Mutating a Minibinder Against the Flagellar Protein FliL

Target, FliL from Planctomycetales: MNPSPQKKMLRRVGGSLYAWVGLVALVGCGGSSDTKLSAYLEELEFEAPLESVDYVSLGDFRIPLAIRVSDDVREPPIWVRVKFSLLAEVDPQDRKAVNEALKRYDGPLRDAVIRICRRTTPDELSDPRLSAMKARFADAAKPLLGDRRLRQLIIDKFIYEPL

Starting binder, 69 residues: MKGKVKALRKELNAIKDVDEEVVKAFKKKVIKLIREIYAEGPSEEAMELTGELMIMYLEIKKRPAEQAQ

Predicted complex (target, then binder):
Amino acid sequence: MNPSPQKKMLRRVGGSLYAWVGLVALVGCGGSSDTKLSAYLEELEFEAPLESVDYVSLGDFRIPLAIRVSDDVREPPIWVRVKFSLLAEVDPQDRKAVNEALKRYDGPLRDAVIRICRRTTPDELSDPRLSAMKARFADAAKPLLGDRRLRQLIIDKFIYEPL
Amino acid sequence: MKGKVKALRKELNAIKDVDEEVVKAFKKKVIKLIREIYAEGPSEEAMELTGELMIMYLEIKKRPAEQAQ
Repeated sequence: MNPSPQKKMLRRVGGSLYAWVGLVALVGCGGSSDTKLSAYLEELEFEAPLESVDYVSLGDFRIPLAIRVSDDVREPPIWVRVKFSLLAEVDPQDRKAVNEALKRYDGPLRDAVIRICRRTTPDELSDPRLSAMKARFADAAKPLLGDRRLRQLIIDKFIYEPL
Repeated sequence: MKGKVKALRKELNAIKDVDEEVVKAFKKKVIKLIREIYAEGPSEEAMELTGELMIMYLEIKKRPAEQAQ
């Protein structure tokens, strides 16, 4: 089977050969032609090198932010809302443990995410990659969900709205 | 003030290259207009306009460099 429409269930990569391990004899790899073997291995590496990963939703967030552009307390904050989904990329063998940890620590995780958003500076929010915020989310999530279980965090569908 | 906010939105949409100098200059214009709106005093319109301006501030780097329309 292939993963979800983007990963495993829809086999978006056009191949149903994920049960391949070894990658050996389908292409007649007799060791006689390094160019042919190299081409086949490269093609299989495109199909196989995407190691199987799973995604766990850490929640959807809709957070009002009071943004300040200076230290001048006389200036009122500027209100916007951010919306996004937060996903954890995990090895499939860790999916169950991460979900169980999430059930236990969802509250503290949500609190940390909200607090991080509210402390993120306008310039950091303006970064198209949101690198500082993603790093802070990862630092908050790892102690709660398992340091070695999280490959990375993904901020999905990130938008700003008027309040 | 709505007219000035609309003009900045139009300017943002016309930006083709988002190099550092262009970004810095535009963000400075946004902050300047936010302060002009504050000087007119608090109102629900001021909150809406400054929110719209802040979104422009936050989104300028997300535009593809090849086109601004």

The site on FliL includes strand residues Ile67, Ile78, Trp79, Val80 and Tyr160, neighboring loops, and a helical patch around Pro122 and Asp123. The binder meets it with its second and third helices. All structures and binding outcomes here come from computation, not experiment. Each mutant alters the binder and is compared with the best design so far, initially the starting sequence.

The first mutant, Leu58Gln/Lys61Pro, is predicted to destabilize the complex severely. In the binder's third helix, Leu58 lies against target Pro122, Leu125 and Tyr160, and Lys61 against target Pro128. The mutant has no reliable placement. Glutamine brings polarity to a nonpolar patch and proline interrupts helical hydrogen bonding, so either could be responsible.

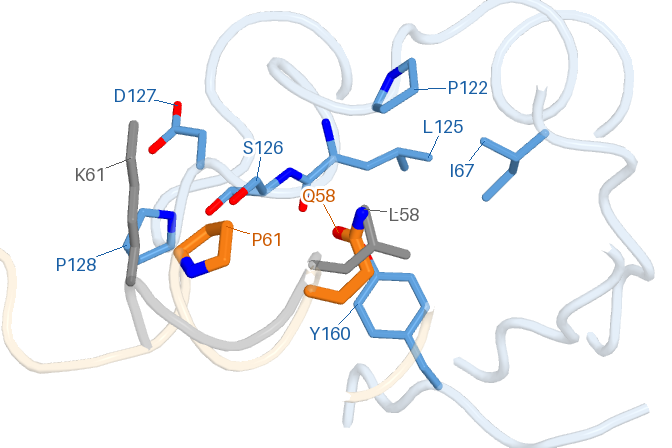
Leu58Gln/Lys61Pro overlaid on the earlier pose, with old side chains gray, new ones orange, and target residues, including Pro122, Leu125, Pro128 and Tyr160, blue. Dashes in these pictures mark polar contacts in a single prediction; the text counts only contacts that most of the models share.

Leu58Asp ranks far worse, and its binding mode is uncertain. Aspartate is short and charged, and probably cannot replace leucine against the same nonpolar patch without a costly loss of hydration.

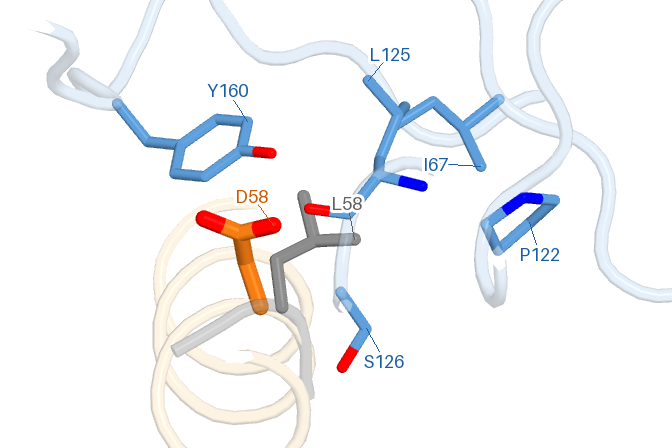
Leu58Asp overlaid on the earlier pose, near target Pro122, Leu125 and Tyr160.

For Ile34Tyr/Lys61Phe, the predicted effect is strongly negative. Ile34, in the binder's second helix, rests on target Ile78, while Lys61 meets target Pro128. With aromatic rings at both positions, no dependable arrangement emerges, and their effects cannot be separated.

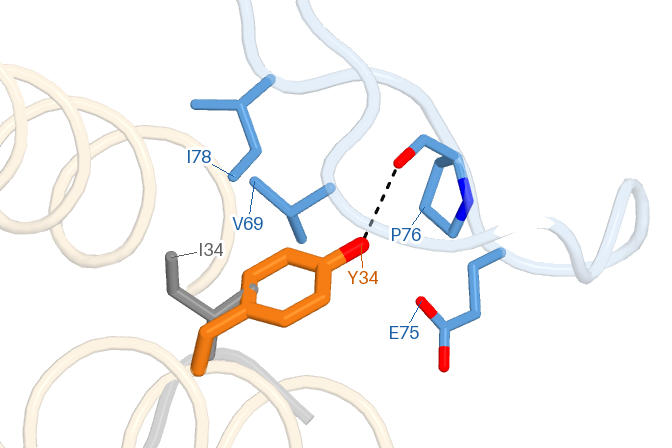
Ile34Tyr beside target Val69, Glu75, Pro76 and Ile78.

Tyr38Arg/Met54Phe is predicted to weaken binding greatly. Binder Tyr38 touches target Pro76 and hydrogen-bonds to its backbone, while Met54 fits against target Ile67, Ile78 and Val80. The mutant cannot be placed with confidence. A rigid ring may fit poorly where flexible methionine sat, although the arginine could also contribute.

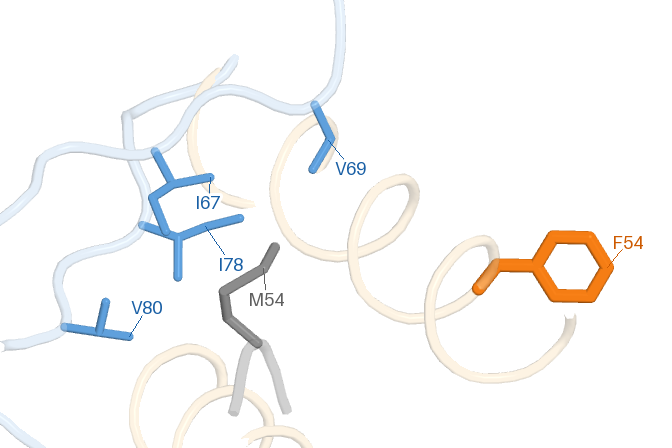
Met54Phe overlaid on the earlier pose, among target Ile67, Val69, Ile78 and Val80.

Pro64Leu is predicted to stabilize the complex and becomes the best design so far. Neither residue makes steady contact with FliL, but leucine may let the end of the third helix form more regularly. Binder Lys61 trades target Pro128 for a salt bridge with Asp123, and Met54 gains target Val69. Meanwhile, binder Lys27 loses its hydrogen bond to target Ser126, and Leu58 loses touch with target Leu125.

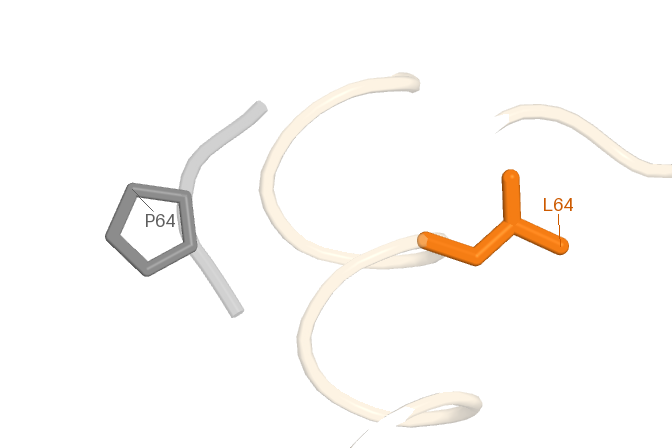
Pro64Leu, with the old binder overlaid on the new pose and no target residue close enough to draw.

Tyr38Lys/Gly51Gln ranks much worse. In the current design, Tyr38 touches target Pro76 and Ile78 and hydrogen-bonds to the Pro77 backbone, while Gly51 only grazes target Ile78, Trp79 and Val80. The mutant binds differently in the model: Lys38 reaches target Pro162 and Leu163, and Gln51 reaches target Tyr160, each forming a backbone hydrogen bond. These new bonds evidently do not compensate for the original fit.

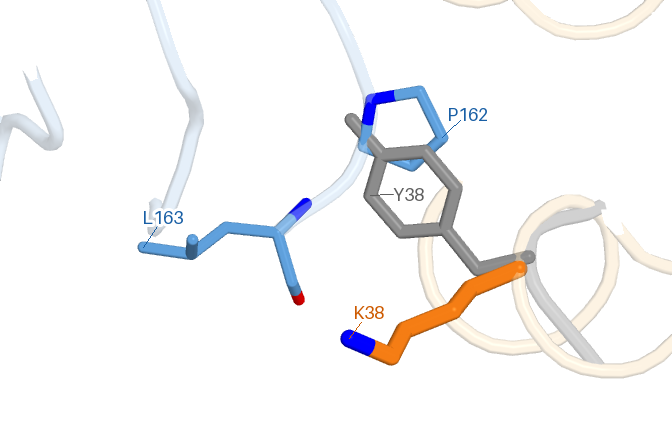
Tyr38Lys near target Pro162 and Leu163, with the old binder overlaid on the new pose.

Glu66Arg is predicted to diminish binding. Both side chains touch target Pro128 from the end of the third helix, so the contacts do not explain the cost of reversing this charge.

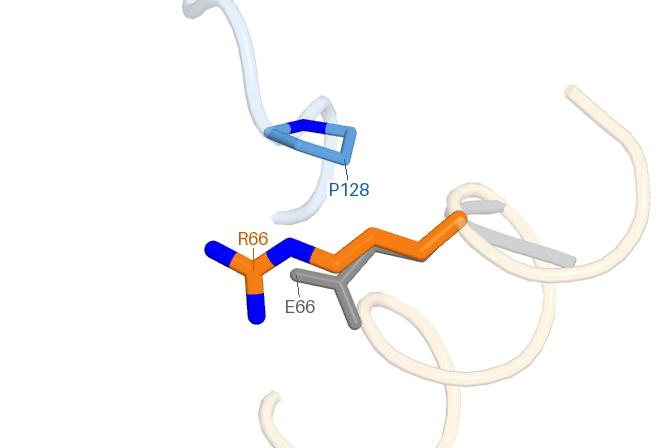
Glu66Arg beside target Pro128, with the old binder overlaid on the new pose.

With Gly51Leu, the predicted effect is sharply negative, and the binder finds no convincing position. Glycine's light contact with target Ile78, Trp79 and Val80 might suggest a gap to fill. More likely, its lack of a side chain lets the helix approach the strand closely, which would also fit the displacement of the mutant containing Gln51.

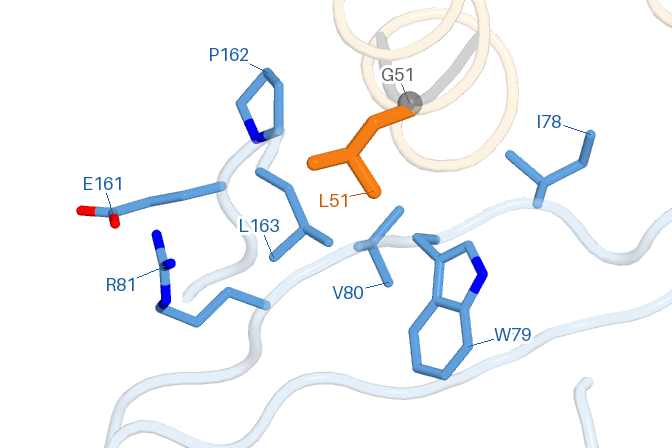
Gly51Leu overlaid on the earlier pose, near target Ile78, Trp79, Val80 and Pro162.

Ile34Trp leaves predicted binding about the same and is not retained. Tryptophan keeps the contact with target Ile78 and adds Val69, Glu75 and Pro76, but binder Tyr38 and Thr50 both lose Ile78. The gains and losses may cancel. Position 34 can therefore accommodate a large ring in the model.

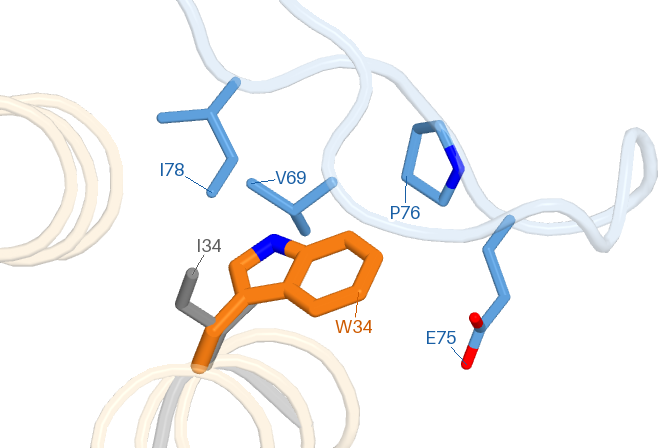
Ile34Trp against target Val69, Glu75, Pro76 and Ile78.

Tyr38Trp/Thr50Tyr is predicted to destabilize the complex greatly, leaving its geometry uncertain. Both original residues touch target Ile78, and Tyr38 also engages Pro76 and the Pro77 backbone. Enlarging both may crowd this region, but neither mutation is tested alone.

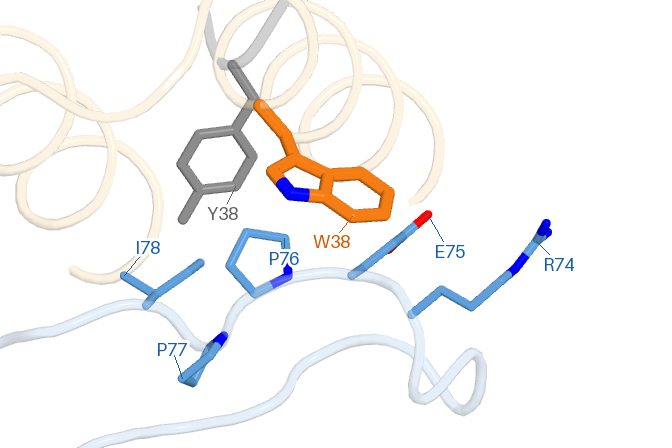
Tyr38Trp near target Glu75, Pro76, Pro77 and Ile78.

Lys62Glu ranks far worse. Lysine lies along target Ser126 and Pro128, whereas the glutamate mutant yields no trustworthy model of the complex. The shorter side chain may lose that packing, and its negative charge may be unwelcome near the target's acidic Asp123 and Asp127.

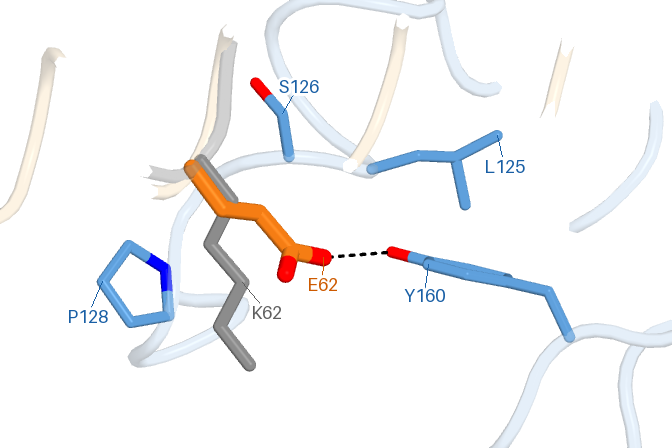
Lys62Glu near target Leu125, Ser126, Pro128 and Tyr160.

Met54Glu is predicted to weaken binding drastically. Methionine now occupies a hydrophobic cluster of target Ile67, Val69, Ile78 and Val80. Glutamate would put a charge among side chains that cannot stabilize it, a likely reason that no clear binding mode remains.

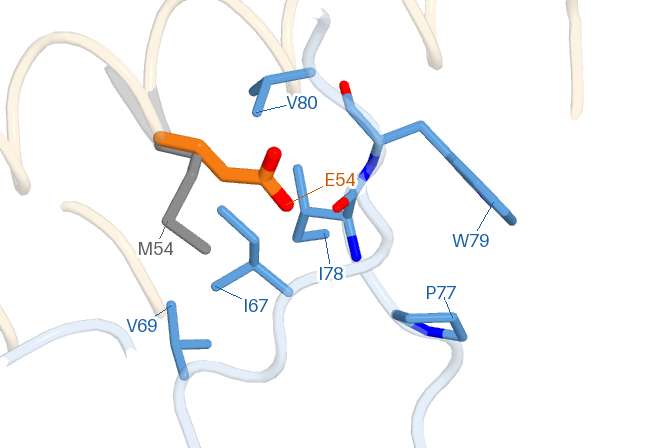
Met54Glu overlaid on the earlier pose, among target Ile67, Val69, Ile78 and Val80.

Leu58Gln, this time alone, has a large negative predicted effect. Leucine covers target Pro122 and Tyr160, and with glutamine the placement is again unreliable. Together with the aspartate result, this suggests a need for nonpolar surface at position 58, since even a neutral amide is poorly tolerated.

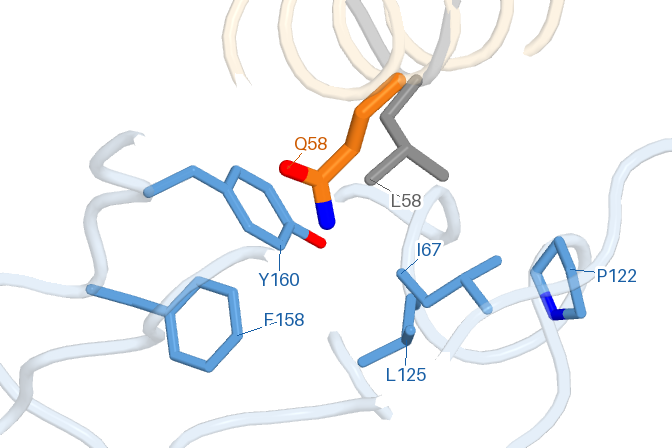
Leu58Gln overlaid on the earlier pose, near target Ile67, Pro122, Leu125 and Tyr160.

Lys61His is predicted to diminish binding substantially. Lysine touches target Pro122, Asp123 and Ser126 and forms the salt bridge with Asp123. Histidine stays against Asp123 and hydrogen-bonds to Ser126, but gives up Pro122 and the salt bridge, while binder Thr50 loses target Ile78. Shorter and mostly uncharged, histidine appears a poor substitute for lysine here.

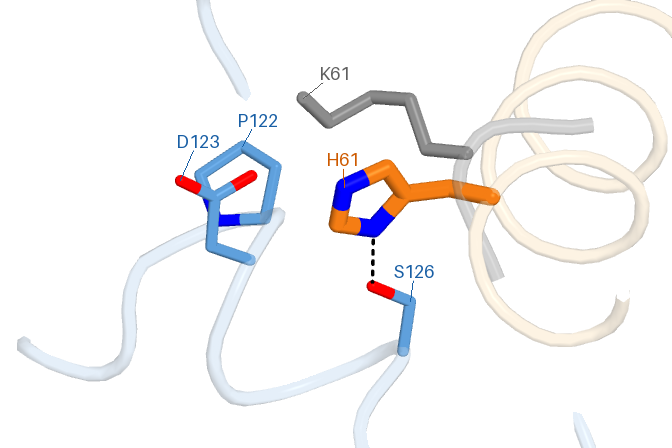
Lys61His beside target Pro122, Asp123 and Ser126.

Ile34Val/Glu48Gln ranks better and replaces the best design so far. The smaller valine still meets target Ile78, although binder Tyr38 and Thr50 lose that contact. Glu48 only brushes target Pro162, and Gln48 brushes Leu163 as well. Removing a negative charge near the end of the target chain might help, but the contacts offer no clear explanation, and neither mutation can be credited alone.

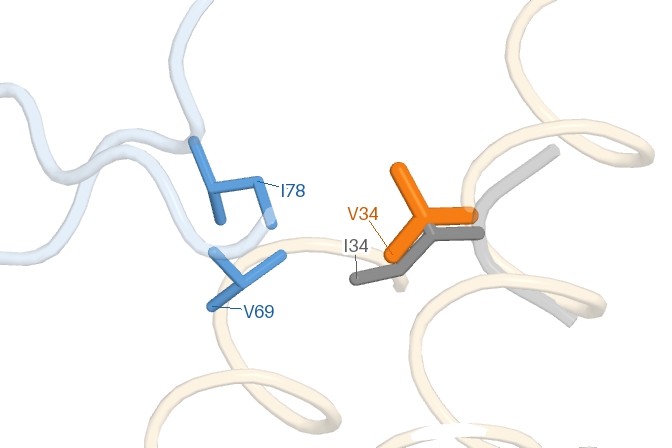
Ile34Val near target Val69 and Ile78.

Tyr38Arg is predicted to boost binding and is kept. Tyrosine touches target Pro76 and hydrogen-bonds to the Pro77 backbone. Arginine preserves these interactions and adds a hydrogen bond to the Pro76 backbone, while binder Lys27 gains contact with target Val69. Its guanidinium group plausibly suits the loop's carbonyl oxygens. This casts suspicion on Met54Phe in the earlier double mutant, although the rest of the sequence has since changed.

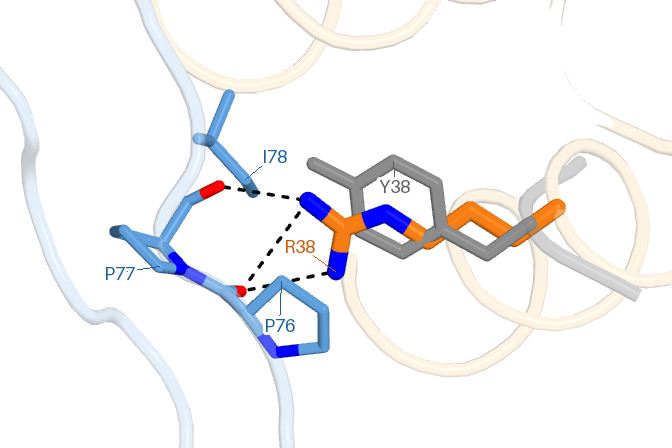
Tyr38Arg beside target Pro76, Pro77 and Ile78.

The best design overall carries Ile34Val/Tyr38Arg/Glu48Gln/Pro64Leu. It ranks far better than the starting binder, and its interface is predicted with confidence.

Final binder: MKGKVKALRKELNAIKDVDEEVVKAFKKKVIKLVREIRAEGPSEEAMQLTGELMIMYLEIKKRLAEQAQ

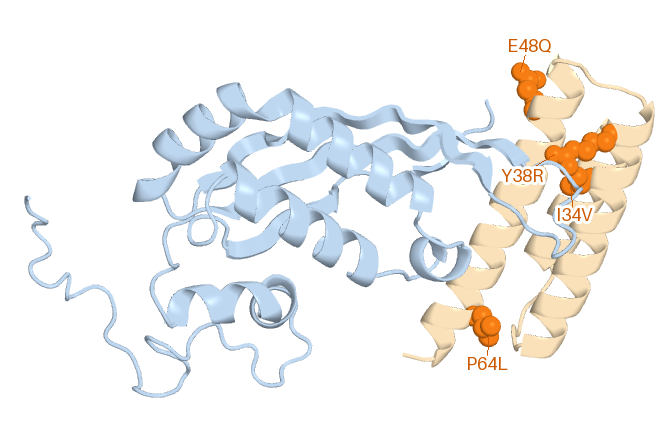
The final complex, with the target pale blue, the binder pale orange, and side chains that differ from the start as orange spheres.

The predictions favor a nonpolar center on the binder: methionine at 54 against the target's Ile67, Val69, Ile78 and Val80, leucine at 58 against Pro122 and Tyr160, and glycine at 51 to allow a close approach. Binder Ile31, Met47 and Ile55 extend this surface, though they are never varied. Position 34 accepts hydrophobic residues of different sizes beside target Ile78.

Around that center, the predictions favor arginine at 38 for the backbone of target Pro76 and Pro77, lysine at 61 for target Asp123, lysine at 62 along target Ser126 and Pro128, and leucine over proline at 64. They disfavor charge at 54, polar side chains at 58, bulk at 51, histidine at 61, and charge reversal at 62 or 66.